# Swapping residues in a nanobody against isochorismatase hydrolase

Target, isochorismatase hydrolase: MTFKDNPALAVIDMQNDVVLPGSPCHVPGAMETIPAIRNLAEHFRNNKWPVIYVVRGHRQDASDLEYTRLQLFMDKGGICVTGTKGAEIVDGLEVKPQDYILVKKRFSAFLFTEFDLLLRRLNIKTLAIAGTQYPNCIRSTAVDALARDYRVVVVTDACSASSRRIADNNIEDMQNMGIECLSLGQVVQ

Starting nanobody, numbered sequentially along the chain: EVQLVESGGGVVQPGRSLRLSCAASGFRLISSGTHWVRQAPGKGLEWIGNIWDSDLWLYNPSLKSLVTISRDDSTNTLYLQMNSLRAEDTAIYYCARFVEEPLHEEYFLPSWGKGTLVTVSS

Backbone model:
Amino acid sequence: MTFKDNPALAVIDMQNDVVLPGSPCHVPGAMETIPAIRNLAEHFRNNKWPVIYVVRGHRQDASDLEYTRLQLFMDKGGICVTGTKGAEIVDGLEVKPQDYILVKKRFSAFLFTEFDLLLRRLNIKTLAIAGTQYPNCIRSTAVDALARDYRVVVVTDACSASSRRIADNNIEDMQNMGIECLSLGQVVQ
Amino acid sequence: EVQLVESGGGVVQPGRSLRLSCAASGFRLISSGTHWVRQAPGKGLEWIGNIWDSDLWLYNPSLKSLVTISRDDSTNTLYLQMNSLRAEDTAIYYCARFVEEPLHEEYFLPSWGKGTLVTVSS
């Protein structure tokens, strides 16, 4: 597809504590999306379109975390804690000097962050979304972007969930809301 | 039949290096999610890393500076190079084939080797 307006790519939560096998908040399908996300990010950079890495950065005391995740966080001794290796973006994704990094505390990249300010300052009209995972951070961000009148494109083979069934259900729900769900091949052609 | 056979384990002194091998048959390493995993005595499984090709690989961040994974496609063999070994590196080392929830329609049952014991001891 050819973007007719100013698109940006958001790469969500591709951090060691979420992606890697054995990590405290491991998403089983996330590691497999790394090659697709690399391709997508390179496509955006080659077109001079912004790439924004959205990451969770939590305090060790969990004071900024969703209350429903407190038990898991404490049981694991922290998840995506600021300054730890677990909070770092996976090595398979190379963050370039021109890329943006946005820190969030909650599911949506828009909630309690400067994301909307950044997108407006960059005159972004279309938001492409990659990363993990479909039912929470992807879904919440896509819906919040839609609610703010961004054109939203979820790149389906660059997003993951803990199961294929969960991914498929969320794609269907987002399509029913009018969110575009397109493959990497459809986006980079 | 998919088979994974680890070798190269043994007793090694602290500070030394060791290279483990995983000979694979019944599938091609280049086309599959094959990993190194270890289990120390009385501990759970610890993922070490995997490799897709020569320029895309992942490592457990706590082990990244101590290990290197490589692959020889002509022999269909996965390698684990370990340096500056410590007593806490004593473990059974496995190679394992798994893809947890692929976005592709590629499904296969997980396969594990029997493991090779590494003992780091003076």
């Amino acid at each position: 597809m050819t973007f007719k307006d100013n698109p940006a790519l958001a790469v969500i939560d591709m951090q060691n504590d979420v992606v890697l096998p054995g990590s405290p908040c491991h998403v089983p399908g996330a590691m497999e999306t790394i090659p697709a996300i690399r391709n997508l990010a390179e496509h955006f950079r080659n077109n001079k379109w912004p790439v924004i890495y959205v990451v969770r950065g939590h305090r060790q005391d969990a004071s900024d975390l969703e209350y429903t995740r407190l038990q898991l966080f404490m049981d694991k001794g922290g998840i995506c804690v600021t300054g730890t290796k677990g909070a770092e973006i996976v090595d398979g994704l190379e963050v370039k000097p021109q890329d943006y990094i946005l820190v969030k505390k909650r599911f949506s990249a828009f909630l309690f962050t400067e994301f909307d300010l950044l997108l407006r300052r960059l005159n972004i009209k279309t938001l492409a979304i990659a990363g993990t995972q479909y039912p929470n951070c992807i879904r919440s961000t896509a819906v919040d972007a839609l609610a703010r009148d961004y054109r939203v494109v979820v790149v389906t083979d660059a997003c993951s969930a803990s199961s294929r069934r969960i991914a498929d259900n969320n794609i269907e729900d987002m399509q029913n809301m009018g969110i575009e769900c397109l493959s990497l091949g459809q986006v980079v052609q | 039949e998919v088979q994974l056979v680890e070798s190269g384990g043994g007793v090694v002194q602290p500070g030394r290096s060791l290279r483990l091998s995983c000979a694979a048959s019944g599938f091609r390493l280049i086309s599959s999610g094959t990993h190194w995993v270890r289990q120390a005595p009385g501990k759970g499984l610890e993922w070490i890393g995997n490799i897709w090709d020569s320029d895309l690989w992942l490592y457990n961040p706590s082990l990244k500076s101590l290990v290197t994974i490589s692959r020889d496609d002509s022999t269909n063999t996965l390698y684990l190079q370990m340096n500056s070994l410590r007593a806490e590196d004593t473990a059974i080392y496995y190679c394992a084939r798994f893809v947890e929830e692929p976005l592709h329609e590629e499904y296969f049952l997980p396969s594990w080797g029997k493991g090779t014991l590494v003992t780091v001891s003076s």

Every structure and every effect on binding described here comes from a computer prediction, not from a measurement.

## Trial 1: p.Leu58Asn/p.Val99Tyr

What happens when the binder's Leu58, in the CDR2 loop, becomes asparagine and Val99, in CDR3, becomes tyrosine?

Predicted binding is about the same, so the starting design stays. Leu58 rests against the target's Leu20, Met31 and Ile34, and the polar Asn58 keeps all but Ile34. Tyr99 meets target Glu32 as valine did, while binder Trp57 gains contact with target Asp91. These small gains and losses may cancel.

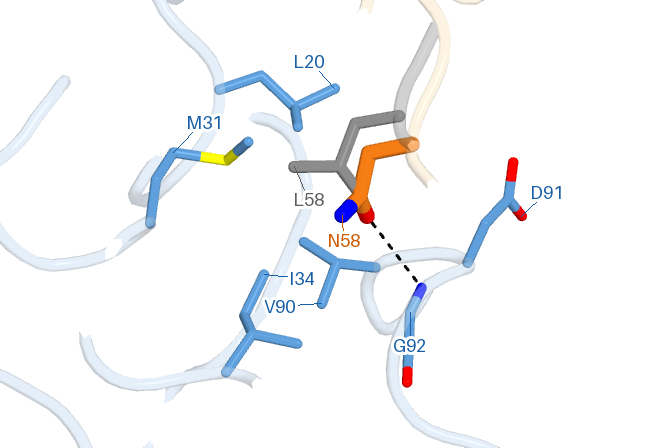
The p.Leu58Asn swap, with the old side chain gray, the new one orange, and target residues including Leu20, Met31 and Ile34 blue. Dashes in these pictures mark polar contacts in a single prediction; the text goes by what most predictions agree on, which may be fewer bonds.

## Trial 2: p.Leu56Ile/p.Leu58Asn

How does the same asparagine fare alongside isoleucine at CDR2 position 56?

The predicted effect is strongly negative. The original leucines cover the target's Pro35, Arg38 and Gly92 (from position 56) and Leu20, Met31 and Ile34 (from 58). Altering both may loosen too much nonpolar packing at once, but the model cannot place this variant reliably, so there are no new contacts to inspect.

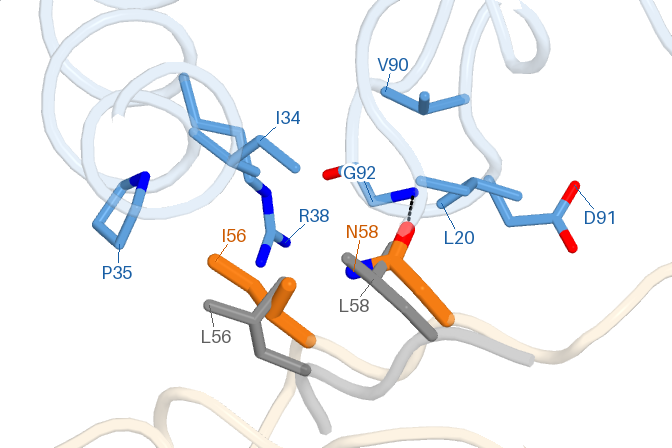
The p.Leu56Ile/p.Leu58Asn swaps beside target Leu20, Ile34, Pro35 and Arg38.

## Trial 3: p.His35Asp/p.Asp55Asn

What if CDR1 gains a negative charge at position 35 and CDR2 loses one at 55?

By the model, this design is far less likely to bind, and its position on the target is uncertain. Binder His35 only brushed target Met31, as Asp55 did target Arg38. Such light contacts do not explain the drop, though losing an acid near Arg38 could contribute.

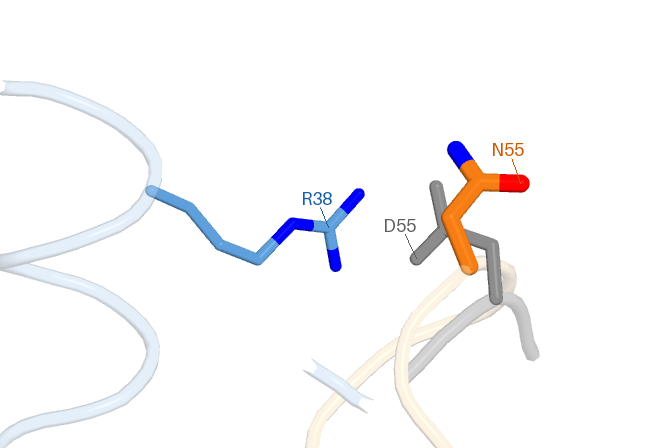
The p.Asp55Asn swap beside target Arg38.

## Trial 4: p.Leu58Asp/p.Tyr107Pro

What comes of aspartate at position 58 with proline at 107 in CDR3?

Predicted binding is much weaker, with no dependable arrangement of the complex. Aspartate would put a charge where leucine met the target's nonpolar Leu20, Met31 and Ile34. Tyr107 had no consistent target contact, but proline restricts the backbone and could reshape CDR3. Either swap may be responsible.

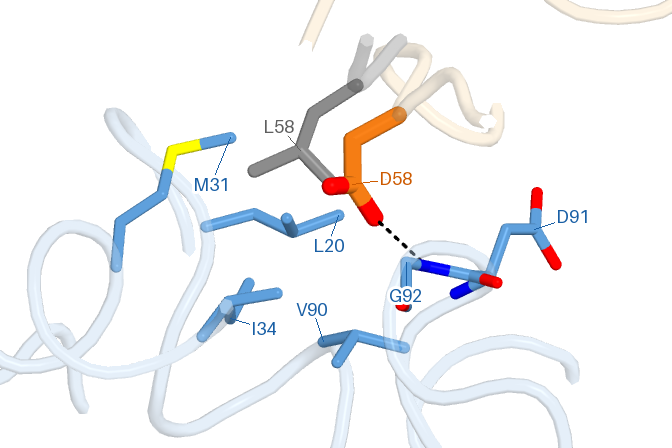
The p.Leu58Asp swap among target Leu20, Met31, Ile34 and Asp91.

## Trial 5: p.Asn50Met/p.Leu58Trp

How does CDR2 respond to larger nonpolar side chains at positions 50 and 58?

The predicted effect is again large and negative. Asn50 only grazed target Met31, which Leu58 already packed against. Methionine and a bulky tryptophan may crowd that spot, although no trustworthy structure emerges to confirm it.

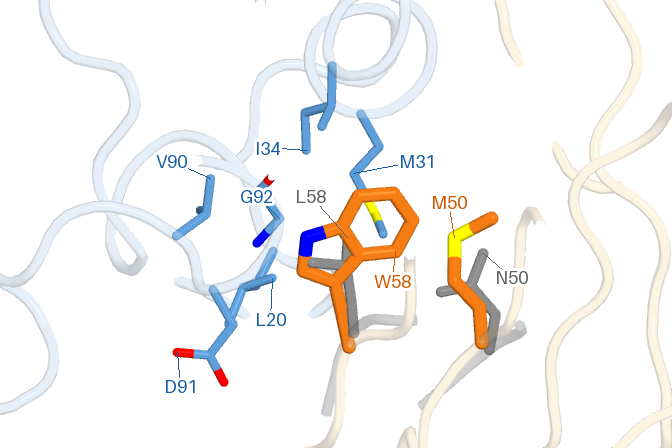
The p.Asn50Met/p.Leu58Trp swaps near target Leu20, Met31 and Ile34.

## Trial 6: p.Trp52Met/p.Leu56Ile/p.Glu100Phe

What follows from methionine at 52 and isoleucine at 56 in CDR2, plus phenylalanine at 100 in CDR3?

Predicted binding is stronger, and all three swaps are carried forward. The binder shifts on the target. Flexible Met52 reaches target Pro35 as well as Met31, which tryptophan already touched. Ile56 keeps target Pro35 and Arg38 and trades Gly92 for Ile34. Position 100 gives up a hydrogen bond to target His26 for light contact with Gly29 and Glu32. A closer nonpolar fit along the target helix may explain the gain, but no swap can be credited alone.

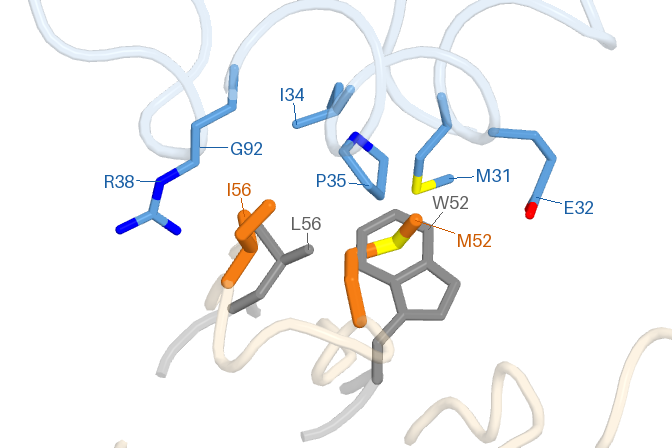
The p.Trp52Met/p.Leu56Ile swaps with target Met31, Ile34, Pro35 and Arg38.

## Trial 7: p.Leu58Asn/p.Glu105Trp

In this new setting, what do asparagine at 58 and tryptophan at CDR3 position 105 do?

The predicted effect is roughly neutral, and neither swap is kept. Asn58 retains target Met31, loses Ile34 and hydrogen-bonds to the backbone of Gly92. Trp105 lies against target Ser162 and Ser163, where glutamate met Ser163 and Arg164. Binder Trp47 gains target Met31, while binder Tyr107 loses target Pro28. Ile56 and Asn58 fared badly together in trial 2, so their effect seems to depend on the surrounding sequence.

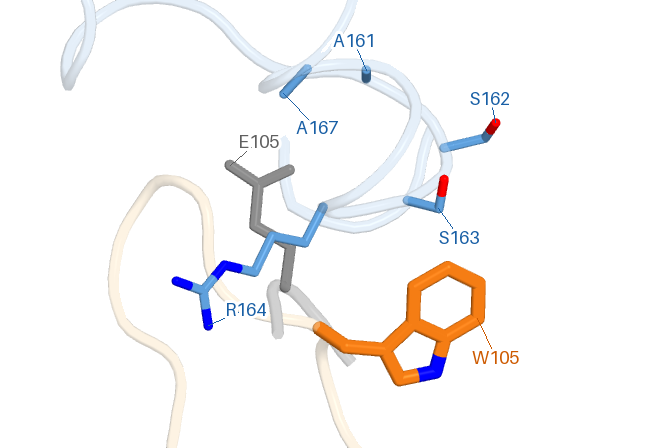
The p.Glu105Trp swap beside target Ser162, Ser163 and Arg164.

## Trial 8: p.Ile56Glu/p.His104Pro

What if position 56 becomes glutamate and CDR3 takes a proline at 104?

The design is much less likely to bind, by the model, which finds no convincing placement for it. Ile56 lay against target Ile34, Pro35 and Arg38. Glutamate could in principle pair with the arginine, but it suits the nonpolar neighbors poorly. His104 only skimmed target Ser163 and Arg164, so any harm from proline may come through loop shape.

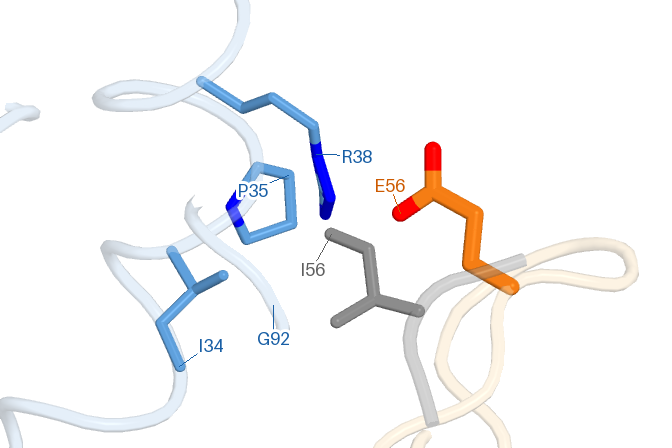
The p.Ile56Glu swap near target Ile34, Pro35 and Arg38.

## Trial 9: p.Leu103Glu/p.Glu105Trp

How does tryptophan at 105 fare with glutamate at nearby position 103?

The predicted effect is positive, and both swaps join the best design so far. Glu103, like leucine before it, hardly meets target Arg164. Trp105 keeps glutamate's contacts with target Ser163 and Arg164, adds Pro28, Cys159 and Ser160, and hydrogen-bonds to the backbones of Pro28 and Ala161. Bridging these target loops plausibly helps. Yet Trp105 sat differently in trial 7, with no net gain, so Glu103 or the retained Leu58 may matter too.

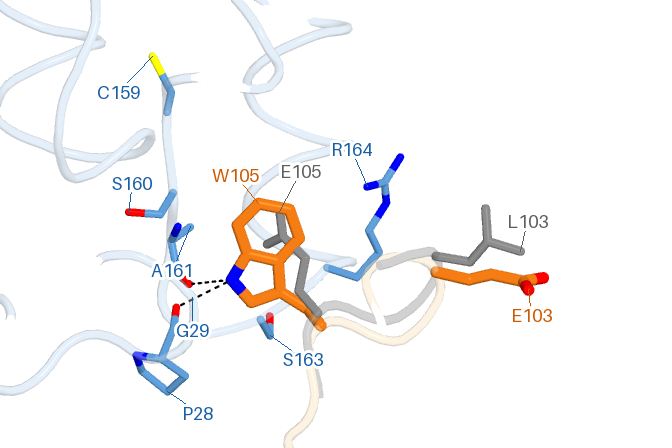
The p.Leu103Glu/p.Glu105Trp swaps with target Pro28, Ser160, Ala161 and Arg164.

## Trial 10: p.Asp53Gly/p.Leu58Arg

What do glycine at 53 and arginine at 58 do to CDR2?

Predicted binding becomes far weaker, and the complex cannot be modelled with confidence. Arginine would bring a long, charged side chain to where leucine covered target Met31 and Ile34. Asp53 made only glancing contact with target Pro35, but glycine could slacken the loop.

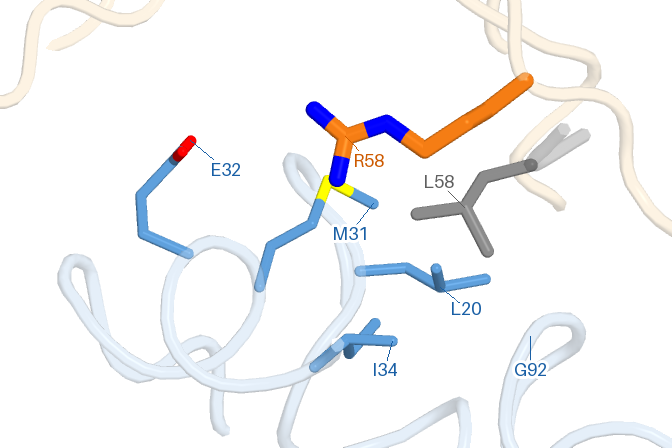
The p.Leu58Arg swap beside target Leu20, Met31 and Ile34.

## Trial 11: p.Phe100Val/p.Trp105Arg

What happens when the CDR3 rings at 100 and 105 give way to valine and arginine?

The predicted effect is negative. The smaller Val100 keeps target Glu32 but loses Gly29. Arg105 touches only target Arg164, without tryptophan's broad packing or hydrogen bonds. Binder Asp55 also loses a backbone hydrogen bond with target Arg38. The thinner interface probably accounts for the decline.

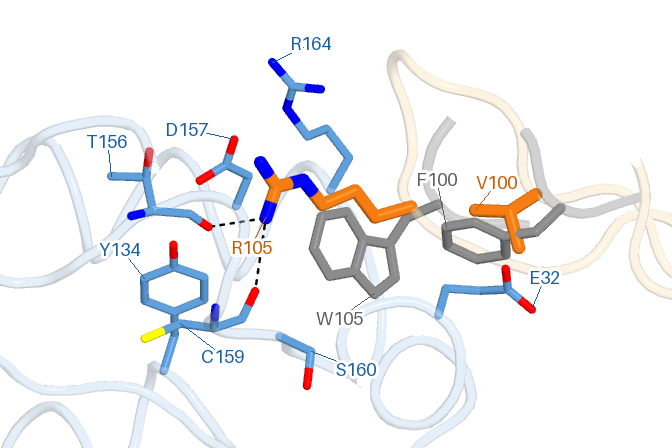
The p.Phe100Val/p.Trp105Arg swaps with target Glu32, Cys159, Ser160 and Arg164.

## Trial 12: p.Phe100Leu/p.Tyr107Leu

How do leucines compare with the rings at 100 and 107?

They leave predicted binding weaker. Leu100 holds target Glu32 but not Gly29. In the best design so far, Tyr107 rests on target Pro28 and Glu32 and hydrogen-bonds to the latter, whereas Leu107, shorter and without a hydroxyl, finds no lasting partner. Trp105 also loses its bond to target Ala161. Nonpolar character alone appears insufficient for this pair.

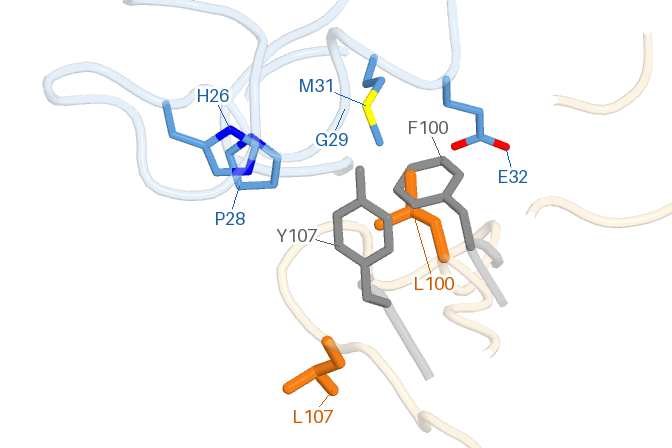
The p.Phe100Leu/p.Tyr107Leu swaps near target Pro28, Gly29 and Glu32.

## Trial 13: p.Asp55Val/p.Leu58Glu/p.Phe100Tyr

What results from valine at 55, glutamate at 58 and tyrosine at 100?

The model makes this design less likely to bind. Val55 forfeits aspartate's salt bridge and backbone hydrogen bond with target Arg38. Glu58 keeps target Met31 and Ile34 and adds Leu20, Val90 and a bond to the Gly92 backbone, but sits near the like-charged Asp91. Tyr100 adds target Pro28 and Trp47 gains Met31, while Trp105 loses its bond to Ala161. Repulsion and lost polar bonds may outweigh the extra packing.

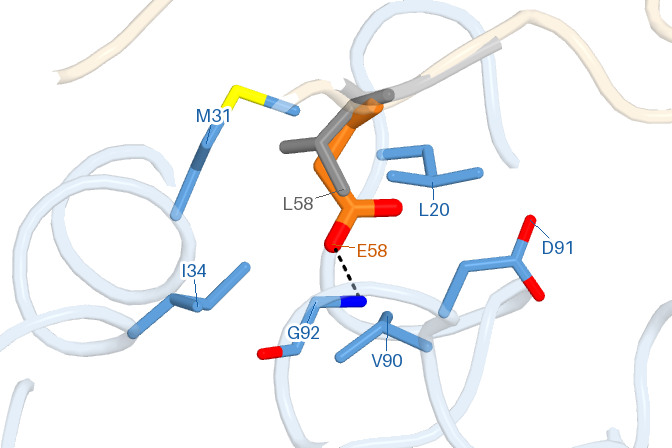
The p.Leu58Glu swap among target Leu20, Met31, Ile34, Asp91 and Gly92.

## Trial 14: p.His35Asn/p.Met52Tyr/p.Leu58Met

What about asparagine at 35, tyrosine at 52 and methionine at 58?

Predicted binding is much weaker. Asn35 loses histidine's faint contact with target Met31. Tyr52 also leaves Met31, though it keeps Glu32 and Pro35 and hydrogen-bonds to Glu32. Met58 adds target Leu20 to leucine's contacts, and Asp55 loses its backbone bond with target Arg38. Reduced cover of Met31 may contribute, but the contacts do not fully explain so large a fall.

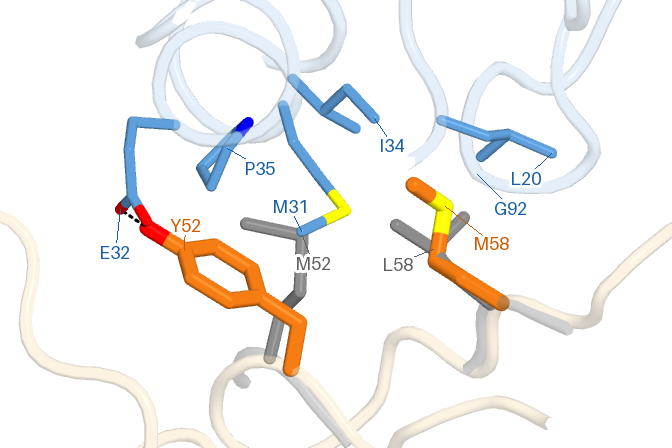
The p.Met52Tyr/p.Leu58Met swaps with target Leu20, Met31, Glu32 and Pro35.

## Trial 15: p.Trp57Lys/p.Phe100Trp

What happens with lysine at CDR2 position 57 and tryptophan at 100?

By the model, the design is more likely to bind, and both swaps are kept. Trp57 had no regular target contact, whereas Lys57 just reaches target Asp91. Trp100 covers target Gly29 and Glu32 as phenylalanine did, and Tyr107 loses target Pro28. Charge attraction or the broader ring could help, but the contacts leave the cause open.

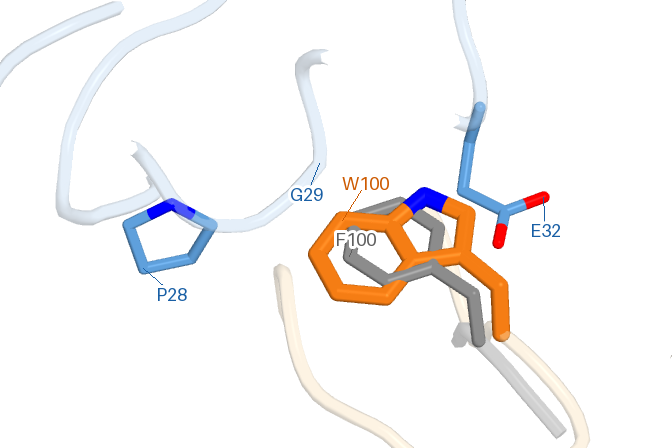
The p.Phe100Trp swap beside target Pro28, Gly29 and Glu32.

## Trial 16: p.Gly33Asn/p.Tyr107Glu

What do asparagine at CDR1 position 33 and glutamate at 107 bring?

Their predicted effect is negative, so they are dropped. Unlike glycine, Asn33 touches and hydrogen-bonds to target Glu32. Glu107, however, loses tyrosine's packing and hydrogen bond with that same acid, perhaps through repulsion. Framework Pro61 loses target Asn16 and its backbone bond to Lys85, and Trp105 its bond to Ala161. The new bond apparently cannot offset these losses.

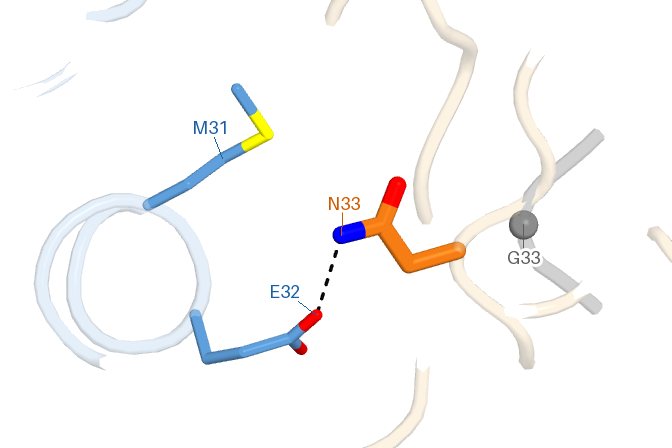
The p.Gly33Asn swap beside target Met31 and Glu32.

## The resulting design: p.Trp52Met/p.Leu56Ile/p.Trp57Lys/p.Glu100Trp/p.Leu103Glu/p.Glu105Trp

The best design overall comes from trial 15: EVQLVESGGGVVQPGRSLRLSCAASGFRLISSGTHWVRQAPGKGLEWIGNIMDSDIKLYNPSLKSLVTISRDDSTNTLYLQMNSLRAEDTAIYYCARFVWEPEHWEYFLPSWGKGTLVTVSS

Its predicted binding is far stronger than that of the starting design, although confidence in the modelled interface is only moderate.

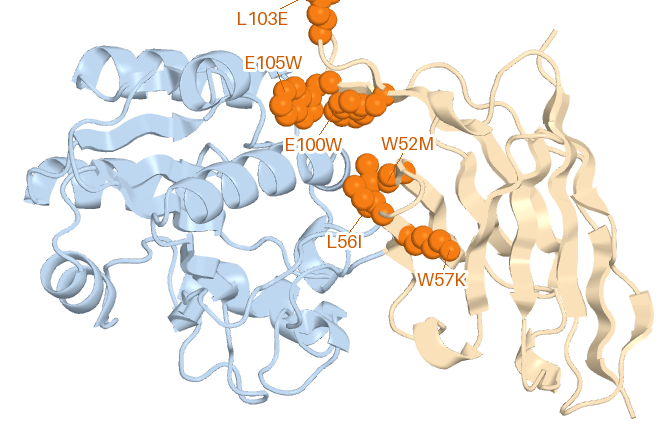
The whole final complex, with the target pale blue, the binder pale orange and the side chains that differ from the start as orange spheres.

## What this target wants from a binder

In CDR2, the predictions favor medium-sized nonpolar side chains, Met52, Ile56 and Leu58, against the target's helical Met31, Ile34 and Pro35. They also favor keeping Asp55 near target Arg38. Asparagine at 58 is tolerated only in some combinations.

In CDR3 they favor aromatic residues: Trp100 over target Gly29 and Glu32, Tyr107 hydrogen-bonded to Glu32, and Trp105 linking the backbones of Pro28 and Ala161. The framework contributes through positions that were never varied, with Trp47 on target Leu20 and Pro21, Pro61 on Asn16, Leu20 and Lys85, and Lys64 in a salt bridge with Asp91.

The predictions disfavor designs with an acid at 56, a charge or tryptophan at 58, replacements for His35, proline at 104 or 107, or non-aromatic substitutes for those CDR3 rings. Because every trial combines swaps, these preferences describe combinations more securely than single residues.